# Shaping a nanobody against the ribonuclease P protein

The target, the ribonuclease P protein component from Pseudomonadota, or possibly one domain of it: MPGPAADAQTGHRPQGFPIRLRLTRAADFEAVFKQGRRSADRLFTVLYRPSGFEHSRLGMTTSAKRLRTAVARNRVRRQVRESFRQGGIRDLGLDIVVLVRETAATATNADIRSSLAGHWRRLQRDMLPQS

The starting binder, a 124-residue nanobody: DVQLVESGGGLVQPGGSLRLSCAYSGSITNFEFLDWYRQAPGKERELVAGIARVDEPYADSTNYADSVKGRFTISRDSAKNTVYLQMNSLKPEDTAVYYCNAMYVYGIKLGEYWGQGTQVTVSS

Predicted starting complex, target first:
Amino acid sequence: MPGPAADAQTGHRPQGFPIRLRLTRAADFEAVFKQGRRSADRLFTVLYRPSGFEHSRLGMTTSAKRLRTAVARNRVRRQVRESFRQGGIRDLGLDIVVLVRETAATATNADIRSSLAGHWRRLQRDMLPQS
Amino acid sequence: DVQLVESGGGLVQPGGSLRLSCAYSGSITNFEFLDWYRQAPGKERELVAGIARVDEPYADSTNYADSVKGRFTISRDSAKNTVYLQMNSLKPEDTAVYYCNAMYVYGIKLGEYWGQGTQVTVSS
Repeated sequence: MPGPAADAQTGHRPQGFPIRLRLTRAADFEAVFKQGRRSADRLFTVLYRPSGFEHSRLGMTTSAKRLRTAVARNRVRRQVRESFRQGGIRDLGLDIVVLVRETAATATNADIRSSLAGHWRRLQRDMLPQS
Repeated sequence: DVQLVESGGGLVQPGGSLRLSCAYSGSITNFEFLDWYRQAPGKERELVAGIARVDEPYADSTNYADSVKGRFTISRDSAKNTVYLQMNSLKPEDTAVYYCNAMYVYGIKLGEYWGQGTQVTVSS
């Protein structure tokens, strides 16, 4: 049977993405843009810096030019959020901004997942202590 | 009202050098990110080199694809609104159309702009 993950959401959040995991303030976005490190490919640019919390926070910006419909925007946003939840980065203590590039509009869900997984591996390697 | 124009591409022998220029003009010139991408026939467009503005007094942050580190250098001249890619020790696998890309962030929104591309061909 599924675990009690639904109870973690009774605190007034839609499933799996509570406000504490969201990067929403303009100043927080600007800090990531100005001080963060960058991982980039053709679909996404991912910016990240330490959050000051034990958990990571996720923000997104999108290019309006190619992601013109609500359906296209919601598809890509859902894939980014799902990948963030499952990519092993939630507890790395990072503020993360995903810039959704124009090419993401025509990418398959599989391509999107593969791209984001690669970004998360890079973030993980970058933030792990070397022994 | 934002234009990016690449130049400096051409045909060159292996081991040669080229310098690409991207002149940007229009209503925005203080871009957060200025990047060079390339796309070879039958391949996906890939980041080659990027330059990001950081707060003064620090130097701009640069980033390179592993395949070009030590051979390519990205730089910019803010007075001329131009970003450059110096490409040395060119190899046949560097053959591609090279594109200039600029990103400006305003609030939580992203403006993304592309040039038309310039062909680089490395062949003996």

The site combines a helix bearing target F29 and F33, strands bearing target R38, L47 and L99, and loops that include target R42, T62 to A64, and R101. At the outset, binder D35, E44 and E112 form salt bridges with target R38, R42 and R101, respectively, while binder F33, V105, I108 and L110 cover hydrophobic side chains.

Numbering is sequential along each chain and follows no antibody scheme. All structures and outcomes here are computed, so experiments might tell a different story. Each variant is made from, and compared with, the best design so far, called the incumbent.

## 1. Position 50

Problem: In your view, is G to A at position 50 a gain or a loss for binding?

Solution: A predicted loss. Binder G50, in CDR2, only grazes target R38, and with alanine the model cannot place the binder reliably. Glycine may be needed for its small size or its backbone freedom. The starting design remains the incumbent.

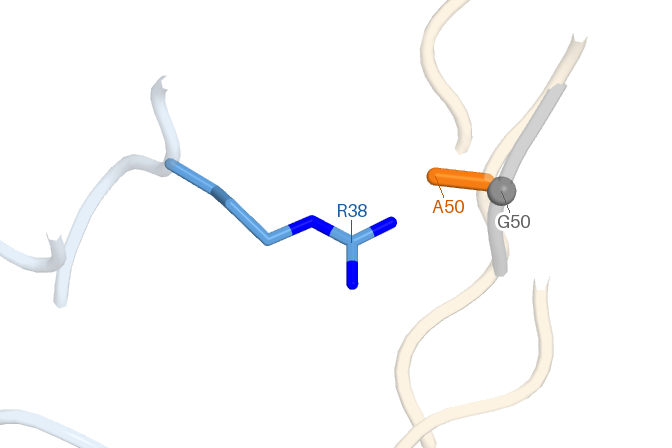
G to A at position 50, laid onto the earlier pose near target R38, with the old residue gray, the new one orange and the target blue. Only one of the repeated predictions is pictured each time, with dashes for its possible hydrogen bonds; the text counts only contacts that most of the models share.

## 2. Position 50

Problem: Is the effect of G to K at position 50 on affinity positive, negative or null?

Solution: Negative, by prediction. Again no dependable complex emerges. Lysine could repel target R38, but since neutral alanine also loses, crowding or backbone strain is the likelier common cause.

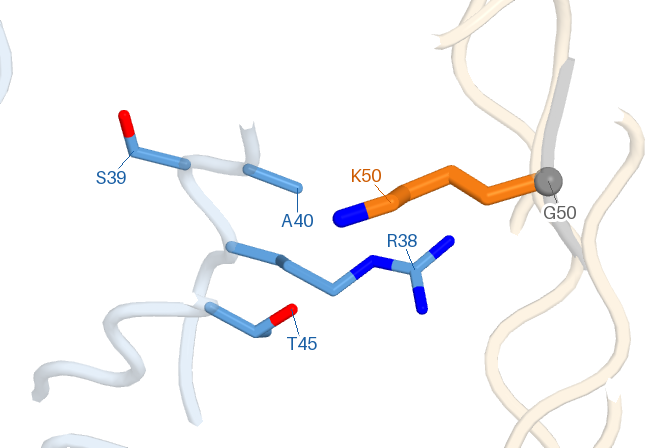
G to K at position 50, laid onto the earlier pose near target R38, S39, A40 and T45.

## 3. Positions 109 and 110

Problem: Does a variant with K to R at position 109 and L to Y at position 110 outperform the incumbent?

Solution: Yes, it is predicted to bind better. In CDR3, binder K109 has no lasting partner, whereas R109 hydrogen-bonds to the backbone of target S63 and rests against A64.

Binder L110 touches target L99. Tyrosine keeps that contact, spreads over target T62, S63 and V100, and hydrogen-bonds to the backbone of V100 and R101, while its own backbone pairs with target T62 and A64. A ring with a polar tip plausibly suits this mix of hydrophobic surface and exposed backbone. The credit cannot be divided, and both mutations carry forward.

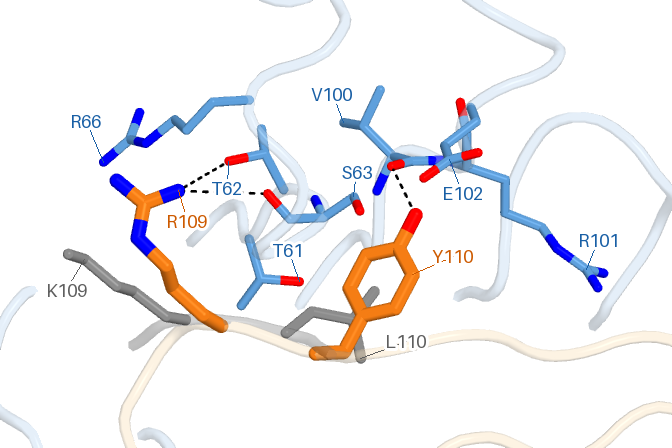
K to R at position 109 and L to Y at position 110, with target T61 to S63, R66 and V100 to E102.

## 4. Positions 33 and 106

Problem: Do F to L at position 33 and Y to I at position 106 give a poorer binder?

Solution: Yes, a far poorer one in the model. Binder F33, in CDR1, lies against target R38 and L47, while binder Y106, in CDR3, just brushes target A64. The variant has no trustworthy placement. Losing the ring at 33 is a reasonable suspect, but neither mutation is isolated.

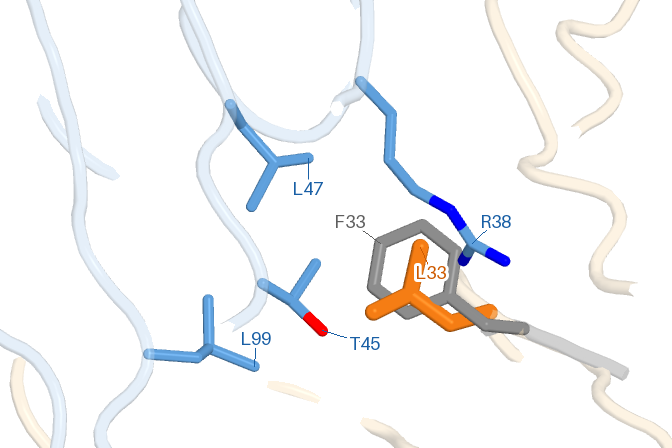
F to L at position 33, with target R38, T45, L47 and L99.

## 5. Positions 33 and 51

Problem: Do F to I at position 33 and I to T at position 51 make the binder stickier?

Solution: No, it is expected to be much less sticky. Binder I33 meets target F33 instead of R38 and L47, and position 51, in CDR2, gives up its faint touch on target R38.

The whole binder shifts. Its G107 gains a backbone hydrogen bond to target E30, but its N63, R109 and Y110 lose links to target R38, A64 and T62, respectively. The original residues may help hold it in register.

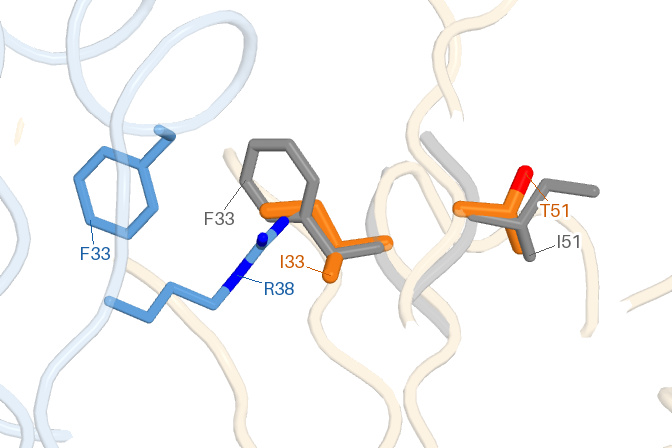
F to I at position 33 and I to T at position 51 near target F33 and R38, with the old binder laid onto the new pose.

## 6. Position 33

Problem: Judge F to Y at position 33: does binding drop?

Solution: Yes, predicted binding drops. Tyrosine still lies against target R38 and L47 and even adds a hydrogen bond to the backbone of target F33, so the contacts do not explain the loss. Perhaps stripping water from the hydroxyl costs more than the bond repays.

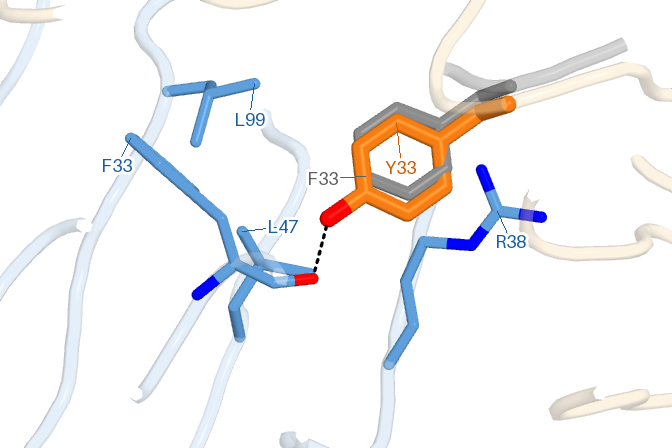
F to Y at position 33, with target F33, R38, L47 and L99.

## 7. Positions 33 and 50

Problem: Would you call F to L at position 33 with G to N at position 50 a gain or a loss?

Solution: A large predicted loss. Both original residues border target R38, and without them no credible binding arrangement appears. This fits the earlier results at both positions, though the blame cannot be apportioned.

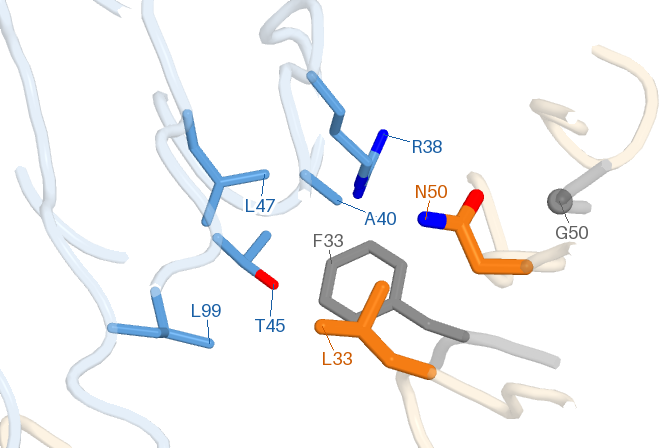
F to L at position 33 and G to N at position 50, with target R38, A40, T45, L47 and L99.

## 8. Positions 33 and 109

Problem: Is the joint effect of F to Q at position 33 and R to Y at position 109 positive, negative or null?

Solution: Strongly negative for computed affinity. The variant replaces both the ring beside target R38 and L47 and the arginine that engages target S63 and A64. Either could matter, and the resulting complex is too uncertain to interpret.

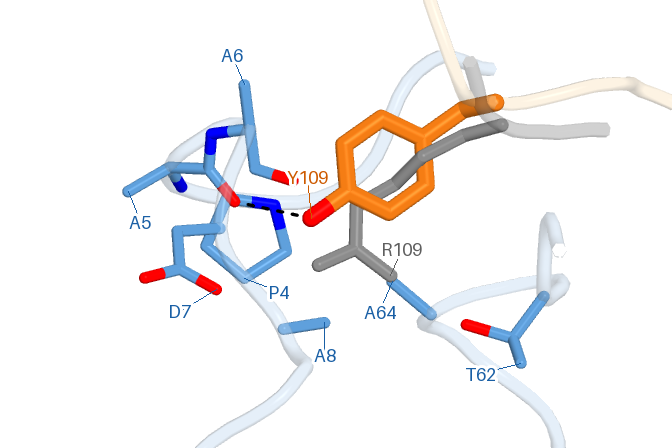
R to Y at position 109, with target P4 to A8, T62 and A64.

## 9. Positions 56 and 103

Problem: With E to N at position 56 and M to I at position 103, does the variant outperform the incumbent?

Solution: Yes, its modelled binding is better. In CDR2, binder E56 has no stable contact, and N56 lightly touches target K34. In CDR3, binder M103 only skims target T45 and L99, whereas I103 settles against L99. A stiffer, branched side chain may fit that leucine better, although the mutations are not tested apart.

Elsewhere, binder I108 reaches target A26, while binder N63 loses its hydrogen bond to target R38 and binder Y110 loosens on target T62 and V100. Both mutations join the incumbent.

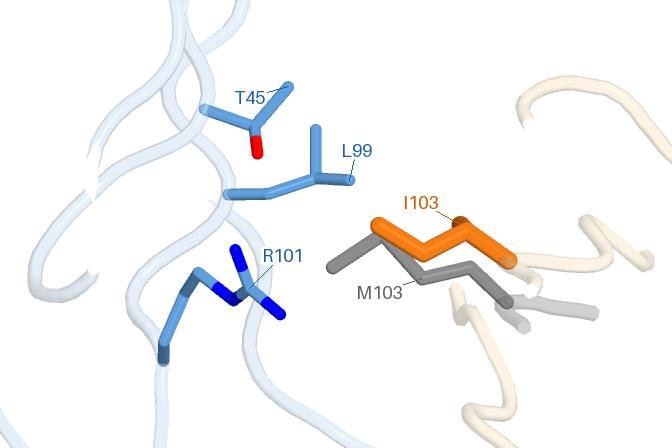
M to I at position 103, with target T45, L99 and R101.

## 10. Positions 34 and 110

Problem: Is a variant with L to I at position 34 and Y to H at position 110 a poorer binder?

Solution: No, it is predicted to be about equivalent. Neither residue at 34, in CDR1, steadily engages the target. Binder H110 covers target T61 to S63 and L99 as tyrosine does, and adds hydrogen bonds to T61 and T62, suggesting that another polar ring can serve.

Binder N63 and E112 gain contacts while I108 and R109 lose some. With no net benefit, the incumbent stays.

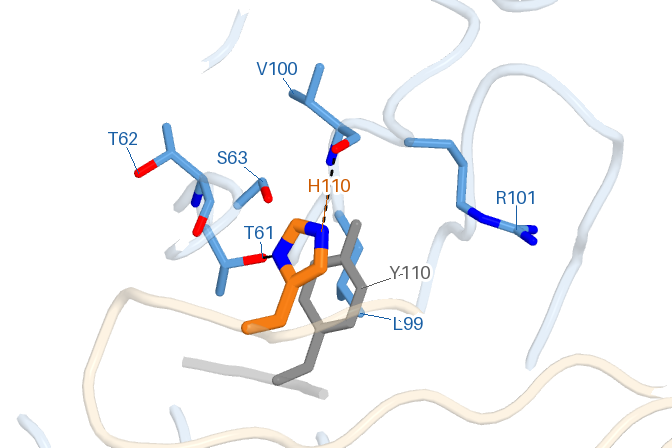
Y to H at position 110, with target T61 to S63 and L99 to R101.

## 11. Position 109

Problem: Does R to E at position 109 make the binder stickier?

Solution: No, less sticky in the prediction. Arginine bonds to the backbone of target S63 and leans on A64, whereas glutamate merely grazes target T62 and A64. Binder I108 also loses its contact with target A26 and its hydrogen bond to T61. Acid might seem attractive on so basic a target, but this spot appears to prefer a long hydrogen-bond donor.

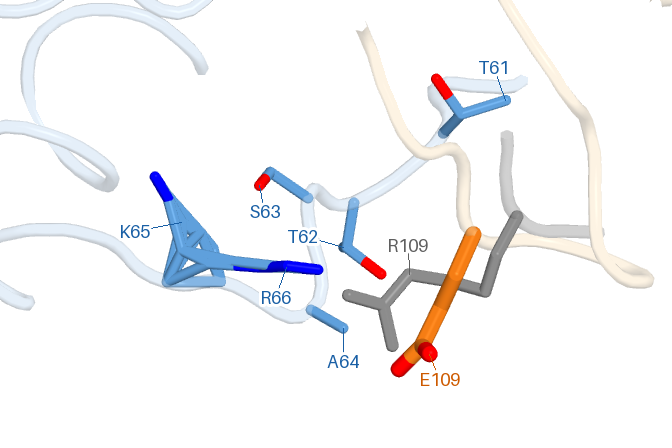
R to E at position 109, with target T61 to R66.

## 12. Position 111

Problem: Judge G to Y at position 111: does binding drop?

Solution: No, predicted binding climbs. Binder G111, in CDR3, makes no persistent contact, while Y111 sits against target A64, which binder Y106 now releases. Binder N56 also gains contact with target Q35. The ring may cover the alanine better from here, or replacing glycine may steady the loop. The mutation is kept.

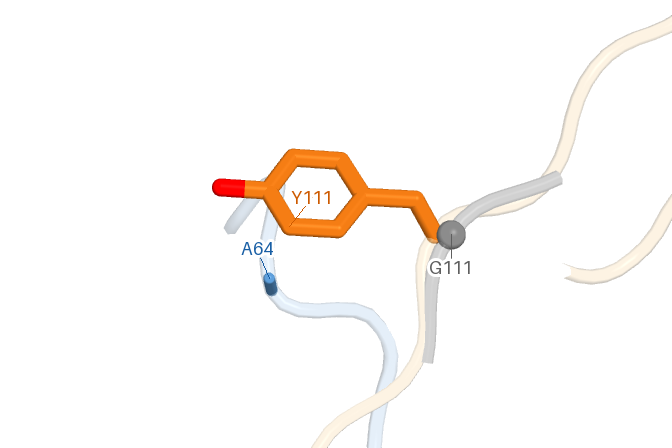
G to Y at position 111, with target A64.

## 13. Position 58

Problem: Is Y to S at position 58 a gain or a loss, would you say?

Solution: A loss, according to the model. Binder Y58, in CDR2, rests on target Q35, and serine is probably too short to do so. Binder N56 also loses target Q35, and binder I108 loses target A26, hinting that the ring supports a wider fit along the helix.

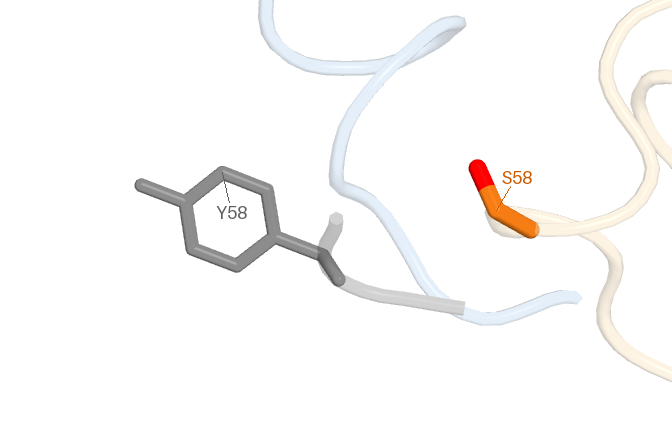
Y to S at position 58, with the old binder laid onto the new pose and no target residue near enough to draw.

## 14. Positions 58 and 110

Problem: Is the effect of Y to T at position 58 with Y to L at position 110 positive, negative or null?

Solution: Sharply negative for predicted affinity. Binder T58 fails to hold target Q35. Binder L110 pairs with the backbone of target T62 and A64 and touches S63 and L99, but lacks tyrosine's packing against target T61 and T62 and its hydrogen bond to V100.

Despite some new contacts elsewhere, binder I108 leaves target A26 and F29, and binder E44 no longer lies against target R42. Both missing rings may contribute, in unknown shares.

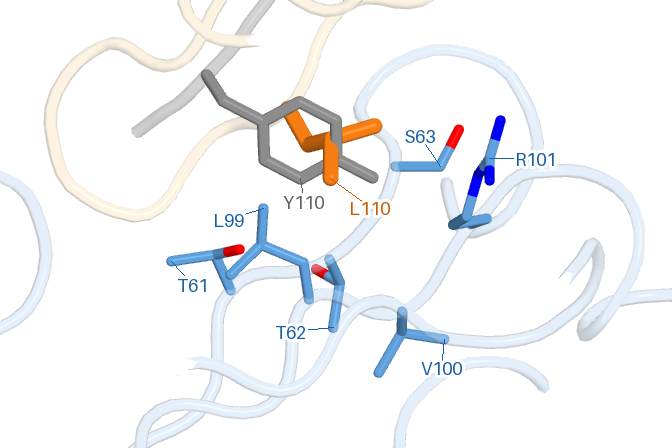
Y to L at position 110, with target T61 to S63 and L99 to R101.

## 15. Positions 105 and 112

Problem: Does a variant with V to L at position 105 and E to D at position 112 outperform the incumbent?

Solution: No, they are predicted to bind about alike. Both CDR3 positions keep their roles, with L105 against target F33 and D112 in a salt bridge with target R101. New hydrogen bonds, from binder D112 to target K65 and binder Y37 to target D41, may offset the contacts that binder N56 and I103 lose with target Q35 and L99. Neither mutation is kept.

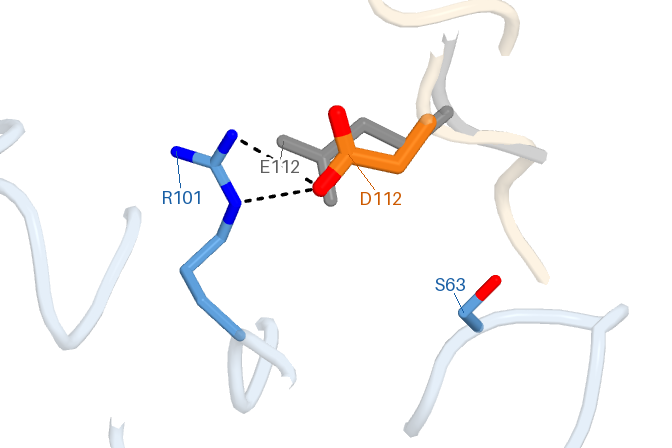
E to D at position 112, with target S63 and R101.

## What this target wants

The best design is variant 12, predicted to bind far better than the start, with a confidently modelled interface. Its new residues are N56, I103, R109, Y110 and Y111.

Its sequence: DVQLVESGGGLVQPGGSLRLSCAYSGSITNFEFLDWYRQAPGKERELVAGIARVDNPYADSTNYADSVKGRFTISRDSAKNTVYLQMNSLKPEDTAVYYCNAIYVYGIRYYEYWGQGTQVTVSS

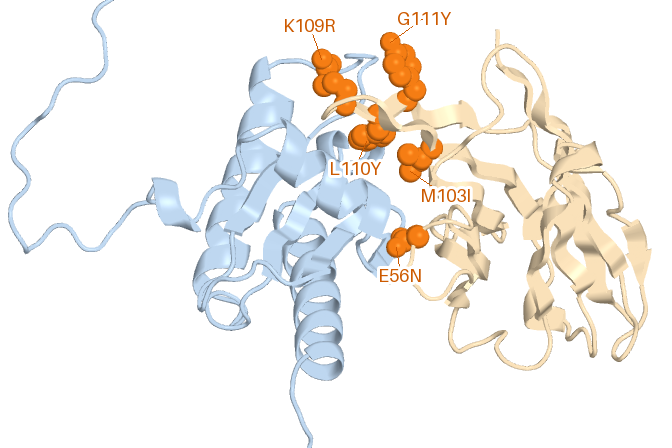
The final complex, with the target pale blue, the binder pale orange and side chains that differ from the start as orange spheres.

The predictions favor a CDR3 that follows target T61 to A64, with arginine at 109, a polar ring at 110 (tyrosine, or apparently histidine) and tyrosine at 111. Aliphatic side chains at binder 103, 105 and 108 cover target L99, F33 and the A26/F29 patch, respectively. Beside target R38, the model prefers phenylalanine at binder 33 and glycine at 50, and against target Q35 it prefers tyrosine at 58.

Acidic binder residues D35, E44, D60 and E112 pair with target R38, R42, R37 and R101, respectively, though no variant tests removing those charges.

The predictions discourage a side chain at binder 50, replacement of its F33 even by tyrosine, glutamate at 109 and a small residue at 58. They also suggest judging a mutation by the whole interface, since an added hydrogen bond does not by itself improve modelled binding.